Substitutions in a minibinder against a Vibrionaceae acyl-CoA synthetase

The starting design was a 64-residue minibinder that laid its beta strands and one adjoining loop against an acyl-CoA synthetase from Vibrionaceae. The target sequence may cover only one domain of the enzyme. All structures were predicted, and every binding outcome was inferred from them rather than measured.

Target: MSFVQRDLNIVVHIHRGKEKHGYELGTRQAWKCGEKAHRVKRIIGVIKGKVTCVIEDVTATLSTVNTNLCHSLDTEGRYIFIGGVCSNEADILVDKHHDLIFQKIKGLGQGHRYFTYDELNVQVRN

Starting design: SVEIKLIQQGQPDRFLFEVNGNVAFYNLSDGRFWVPPGKSLSEEEREAVRAAARRKYEEYKAAQ

Modelled complex:
């Protein structure tokens, strides 16, 4: 029995969101996902399978009112991921990027995908 | 003065506030703030958020 095994990562495709709102808000923006979102501790934004944004220690909350974060977040039942610490591939004022930045994640479909930390480590090589 | 409005509370120690018209997230358990990119909180605003979160948490604890 391990607390790490209950914690999830969510991997999301952020090409459009990043173009519209930047890496951080494009990664945090409302995702049509279920209540498993509350188990998510880390959200990972990918473009063409490459990790471009990582936000550690996030909290999922339902998007019911968010007039200043993401203009398109007006549908009930979607989750946004707030709090935590964001790293992205364009950061230039850091000593180093988050270890996941630039890595490729295998096994992604077209939508969002959940991984336990162990599962994610298997899908990330190099 | 600092205008604070609780927008949403998903867990008893995690708070989404509106602070002087701006969204701010506060995690009481680790003391960390999050605000949208390009925004910041003054120290006065931070102290007001900490106090509001503590009050809400104590109300929750008292209701248990």
């Amino acid at each position: 029995m391990s607390f790490v095994q209950r914690d999830l990562n969510i991997v999301v495709h952020i090409h459009r969101g990043k173009e519209k709102h930047g890496y951080e808000l494009g990664t945090r923006q409302a995702w049509k996902c279920g209540e498993k979102a509350h188990r998510v501790k880390r959200i990972i934004g990918v473009i063409k399978g490459k990790v471009t944004c990582v936000i550690e220690d996030v909290t999922a909350t339902l998007s019911t009112v968010n007039t200043n974060l993401c203009h398109s977040l007006d549908t009930e039942g979607r989750y946004i991921f707030i709090g935590g610490v964001c790293s992205n591939e364009a950061d230039i004022l850091v000593d180093k990027h988050h270890d996941l930045i630039f890595q490729k994640i295998k096994g992604l479909g077209q939508g969002h995908r959940y991984f336990t930390y162990d599962e994610l480590n298997v899908q990330v090589r190099n | 003065s600092v205008e604070i409005k609780l927008i949403q509370q998903g867990q008893p120690d995690r708070f989404l506030f509106e602070v002087n018209g701006n969204v701010a997230f506060y995690n009481l358990s680790d003391g960390r703030f999050w605000v949208p990119p390009g925004k910041s909180l003054s120290e006065e605003e931070r102290e007001a958020v900490r106090a509001a979160a503590r009050r809400k948490y104590e109300e929750y604890k008292a209701a248990q």

The binder's Gln8 hydrogen bonded to target Thr61 and the Leu62 backbone, and its Arg14 to target Thr59. Binder Leu16 and Phe25 met at target Ile82. Binder Trp34 lay against target Arg28, Leu69, Ile82 and Gly83 and hydrogen bonded to Glu24, while the binder's loop residues Pro36 and Pro37 rested on target Leu69 and Leu25, respectively. Each round was built on and compared with the template, meaning the best design so far.

Round 1 tried R32V, and the predicted effect was negative. Arg32, on the binder's fourth strand, had only grazed target Val85, yet with valine the binder could not be placed reliably. So light a contact did not explain the loss, although the arginine's reach or charge may have mattered.

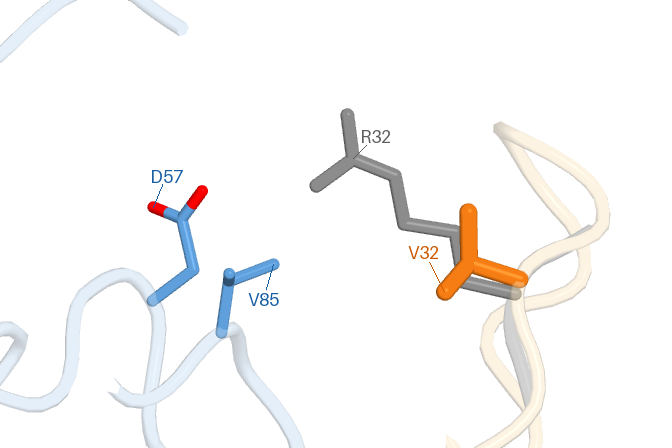
R32V is shown near target Asp57 and Val85, with the old side chain in gray, the new one in orange and target residues in blue. Throughout, dashed lines are the polar contacts of just the one model drawn; the description keeps to bonds found in a majority of the models.

In round 2, D30K was predicted to strengthen binding. The aspartate, in a binder loop, had made no consistent contact, whereas the lysine just reached target Asp57, and binder Arg32 now settled against target Val85. Removing a negative charge near Asp57 plausibly eased repulsion. This variant became the template.

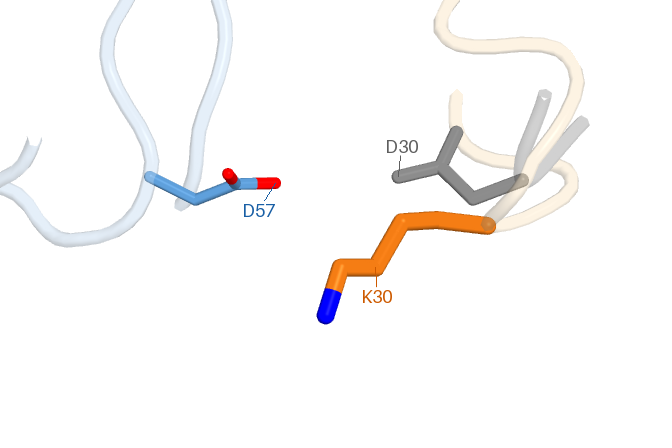
D30K is shown with target Asp57.

Round 3, E47K, left predicted binding essentially unchanged. Neither side chain at this site in the binder's first helix engaged the target, which probably explains why reversing the charge mattered little. A contact between binder Val23 and target Leu69 dropped out, and the substitution was not kept.

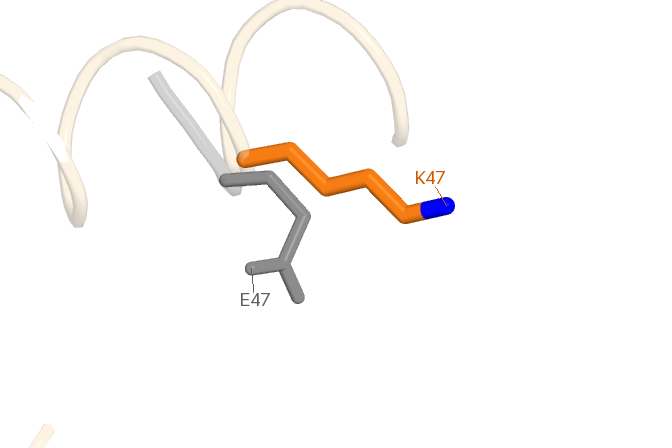
E47K is shown with no target residue close enough to draw.

R32K, in round 4, was predicted to destabilize the complex severely. In the template, Arg32 formed a salt bridge with target Asp57 and leaned on Val85, while the lysine variant had no dependable binding position. Positive charge alone seemed insufficient, perhaps because arginine's longer side chain and flat guanidinium group can serve both contacts at once.

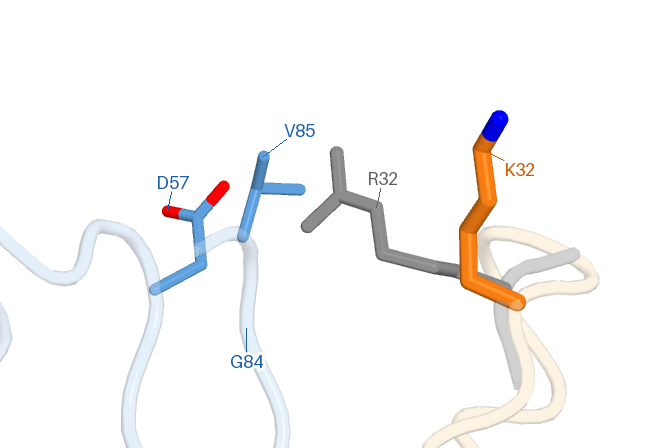
R32K appears beside target Asp57, Gly84 and Val85.

Round 5 introduced L16H, with a strongly negative predicted effect. Leu16, on the binder's second strand, had rested against target Ile82, and with histidine the docking became uncertain. A polar ring was probably a poor replacement for an aliphatic side chain on this hydrophobic spot.

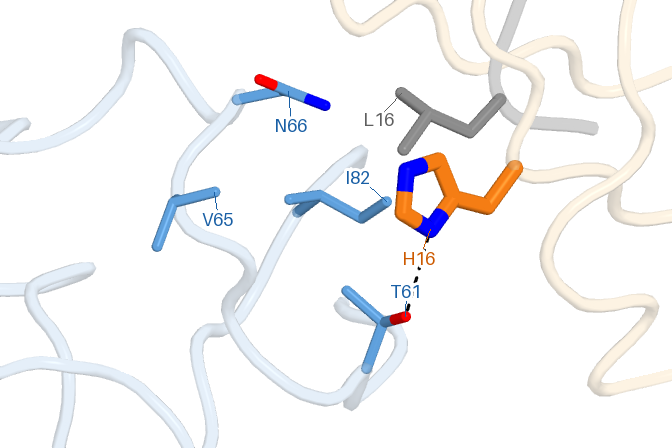
L16H is shown among target Thr61, Val65, Asn66 and Ile82.

In round 6, R32G was predicted to weaken binding greatly. Glycine left no side chain to reach target Asp57 or Val85, and no well-defined complex emerged. It may also have loosened the strand, but the losses with valine and lysine pointed to a need for arginine itself.

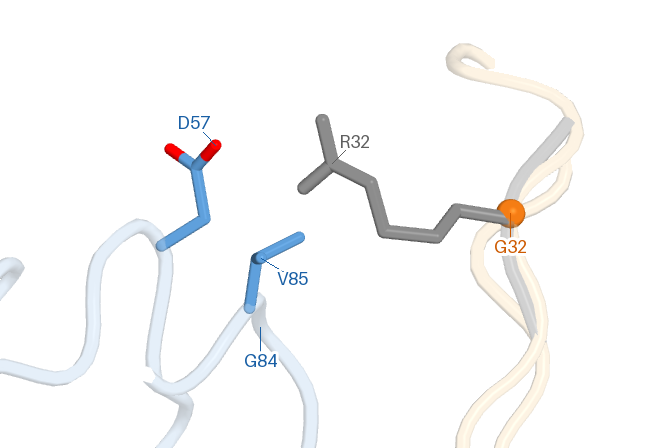
R32G is drawn with target Asp57, Gly84 and Val85.

The predicted effect of V2I in round 7 was neutral. This loop position near the binder's amino terminus had no lasting target contact with either residue. Binder Ile7 picked up a contact with target Asn66 without evident benefit, so the D30K design remained the template.

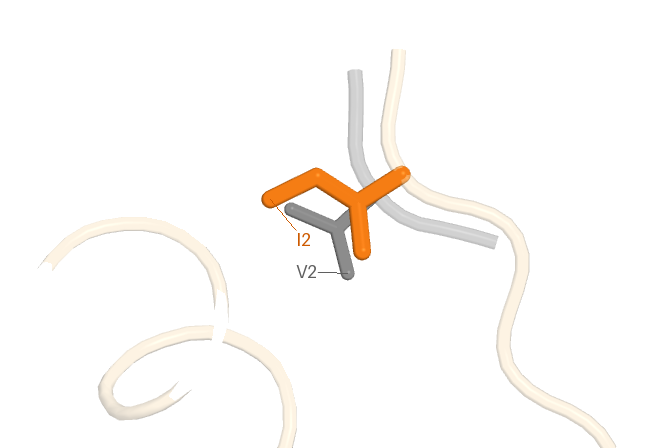
V2I appears with no target residue within drawing range.

Round 8 combined E18H/K30D/P37D and was predicted to destabilize the complex greatly. In the template, Glu18 on the second strand had no regular partner, Lys30 brushed target Asp57, and Pro37 sat against target Glu24 and Leu25. The variant could not be positioned with confidence. Both new aspartates may have been repelled by nearby acidic target residues, but the three effects could not be separated.

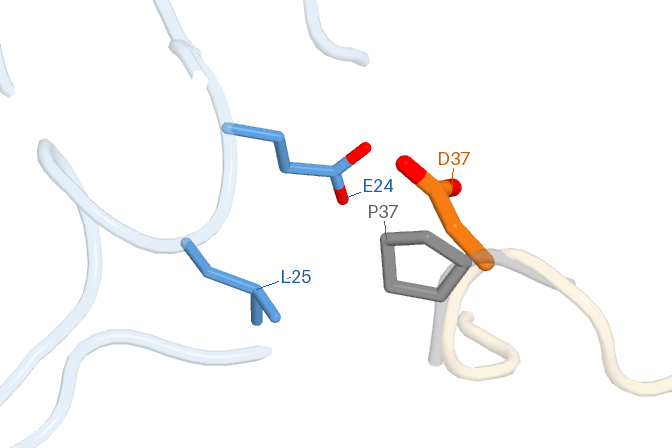
P37D is shown near target Glu24 and Leu25, with the variant overlaid on the earlier design's pose.

For N27R/W34Q/P36F, in round 9, the predicted effect was strongly negative. Binder Asn27, on the third strand, had hydrogen bonded to target Asp57, and binder Trp34 and Pro36 had both touched target Leu69. No reliable arrangement was found for the variant. Losing the broad tryptophan ring was a plausible cause, though either of the other changes could have contributed.

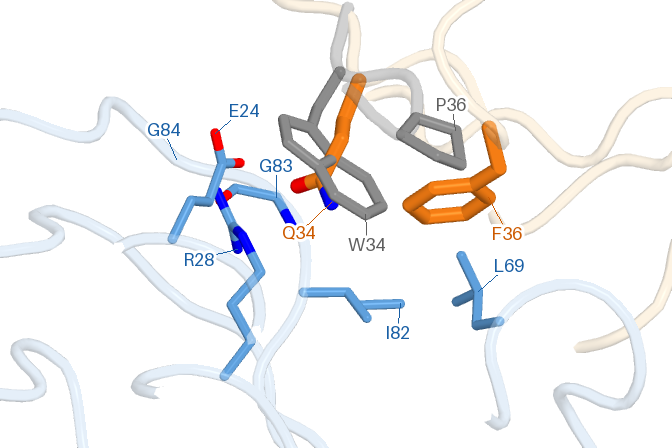
W34Q/P36F, superposed on the earlier design's pose, is shown with target Glu24, Arg28, Leu69 and Ile82.

Round 10, G21E/K30R/P36R, was predicted to weaken binding sharply. All three sites lay in binder loops, where Gly21 had skimmed target Asn68, Lys30 had just reached target Asp57, and Pro36 had rested on target Leu69. The variant's placement was unresolved. Replacing glycine and proline could have reshaped the loops, but no single substitution could be blamed.

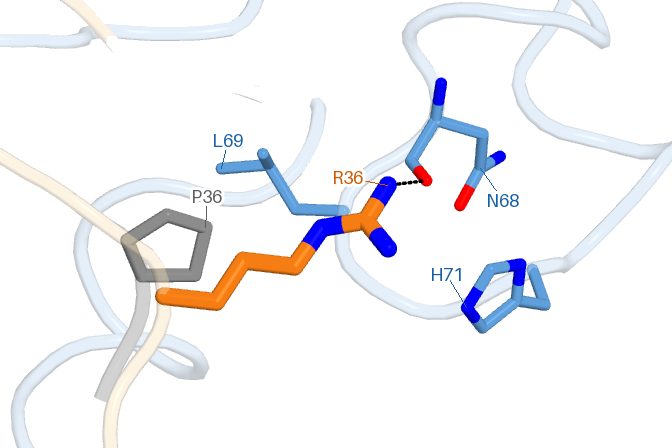
P36R is shown beside target Asn68, Leu69 and His71.

In round 11, R14K/W34L/V35T was predicted to destabilize the complex by a wide margin. Binder Arg14, on the second strand, had formed a salt bridge with target Asp57 and a hydrogen bond with Thr59. Binder Trp34 had stretched from target Glu24 to Ile82, while its neighbour Val35 had no persistent contact. The variant gave no trustworthy binding mode, possibly because two contacting side chains were shortened together.

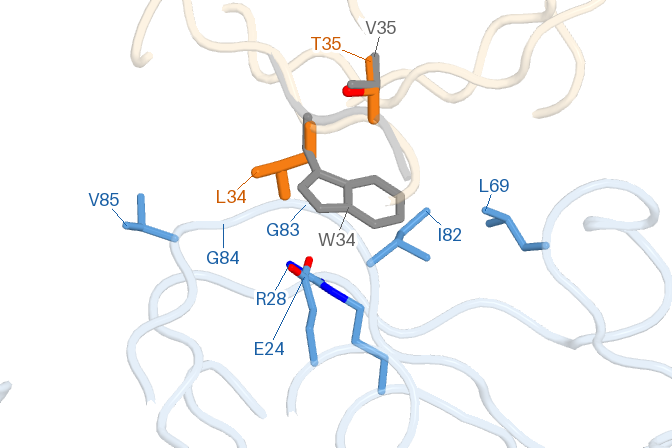
W34L/V35T is laid onto the earlier design's pose near target Glu24, Arg28, Leu69, Ile82 and Val85.

F25T, in round 12, had a negative predicted effect. Phe25, on the binder's third strand, had covered target Thr59, Ile82 and Gly83, and threonine kept only the latter two. Binder Arg14 also lost its hydrogen bond to target Thr59, and binder Val23 its contact with target Leu69. A new hydrogen bond from binder Gln8 to the target's Ala60 backbone and a contact between binder Leu16 and target Thr61 apparently did not make up for the reduced coverage.

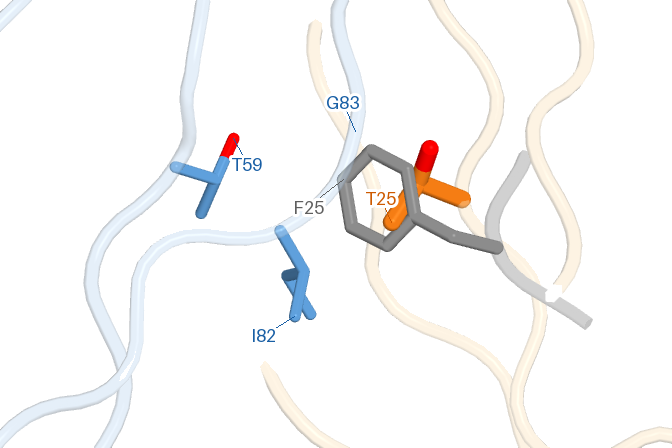
F25T is drawn with target Thr59, Ile82 and Gly83.

Round 13 tested W34H, which was predicted to weaken binding drastically. The tryptophan, on the binder's fourth strand, had joined a hydrogen bond to target Glu24 with packing across Arg28, Leu69, Ile82 and Gly83. With histidine, the binder had no clear seat on the target. Histidine can also donate a hydrogen bond, so this single change suggested that the indole's size and nonpolar surface mattered, in keeping with rounds 9 and 11.

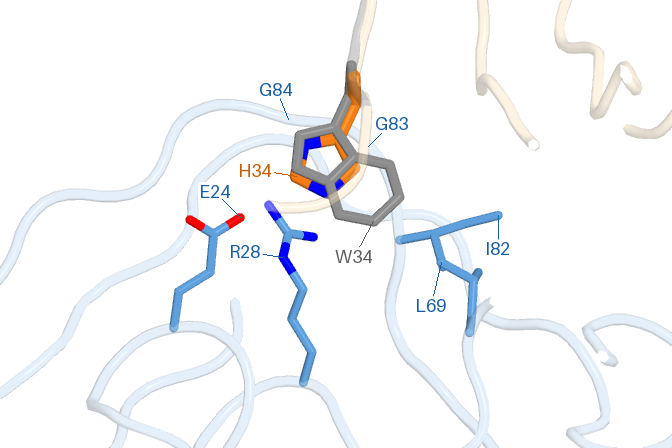
W34H, overlaid on the earlier design's pose, appears with target Glu24, Arg28, Leu69, Ile82 and Gly83.

In round 14, F25Q was predicted to destabilize the complex. Glutamine hydrogen bonded to target Thr59 and still touched Ile82, but gave up the ring's packing against Thr59 and Gly83. Together with F25T, this suggested that the patch preferred a broad nonpolar face to a polar group. The template still carried only D30K.

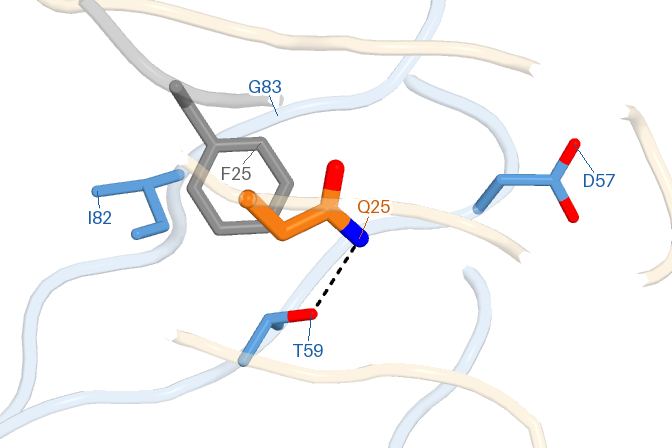
F25Q is shown among target Asp57, Thr59, Ile82 and Gly83.

Round 15 tried G10P, which was predicted to strengthen binding greatly. Gly10, on the binder's first strand, had made no stable contact, whereas proline lay against target Thr59 and Thr61. Binder Ile7 gained a contact with target Asn66, and binder Gln8 gained packing against target Thr61 and a hydrogen bond to the Leu62 backbone, although binder Arg14 lost its salt bridge to target Asp57. Proline probably filled vacant space over the threonines and may have steadied the backbone. The variant became the template.

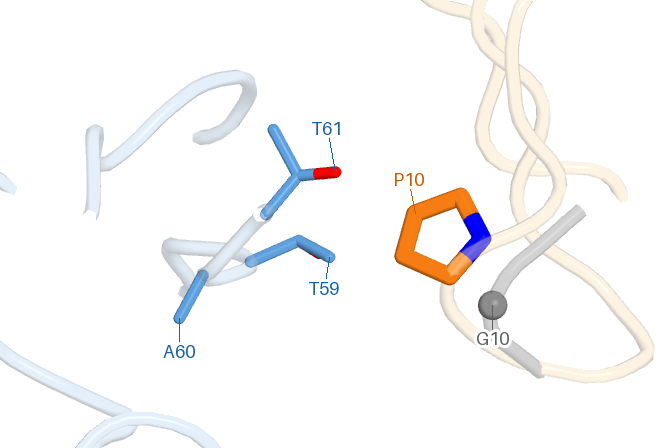
G10P is shown with target Thr59, Ala60 and Thr61.

In round 16, P10Y/V23L/K30N was predicted to stabilize the complex. Binder Tyr10 kept the contacts with target Thr59 and Thr61, extended to Ile82 and hydrogen bonded to Thr61. Binder Leu23 only grazed target Asn66, Thr67 and Leu69, where valine had sat against Leu69, and binder Asn30 touched target Asp57 more lightly than lysine had. Binder Arg14 regained its salt bridge to Asp57, while binder Gln8 lost its hold on target Thr61 and Leu62. The tyrosine's wider coverage was one possible explanation, but no variant isolated it. All three substitutions were kept.

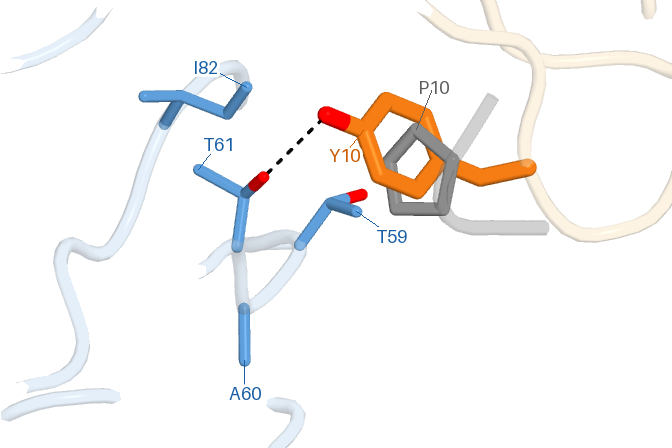
P10Y is drawn with target Thr59, Ala60, Thr61 and Ile82.

The round 16 design was the best of the series. It differed from the start by G10Y/V23L/D30N, had a confidently modelled interface and was predicted to bind much more strongly than the starting design.

Final design: SVEIKLIQQYQPDRFLFEVNGNLAFYNLSNGRFWVPPGKSLSEEEREAVRAAARRKYEEYKAAQ

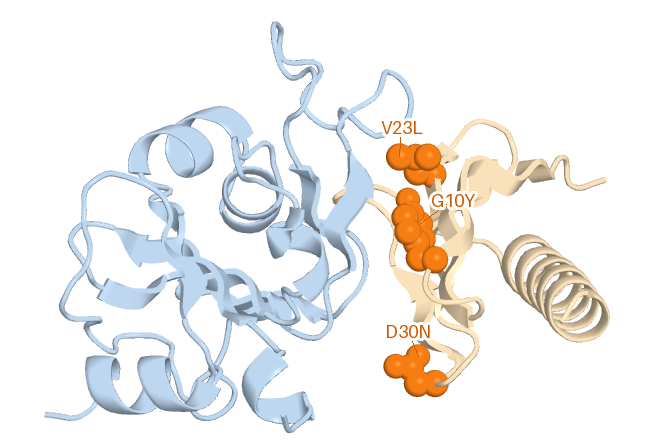
The whole final complex is shown with the target in pale blue, the binder in pale orange and the side chains that differ from the start as orange spheres.

Overall, the predictions favored a binder that covered target Ile82 and its surroundings with large nonpolar side chains: leucine at binder position 16, phenylalanine at 25 and tryptophan at 34, which also hydrogen bonded to target Glu24. At binder position 10 they favored a ring, proline or tyrosine, over target Thr59 and Thr61. Near target Asp57 they preferred arginine at binder position 32 and a nonacidic residue at 30. Binder Arg14 also paired with Asp57 and binder Pro37 rested on target Glu24 and Leu25, though neither was varied alone. The predictions disfavored smaller or more polar replacements at binder positions 16, 25 and 34, and every replacement tried for Arg32, even lysine.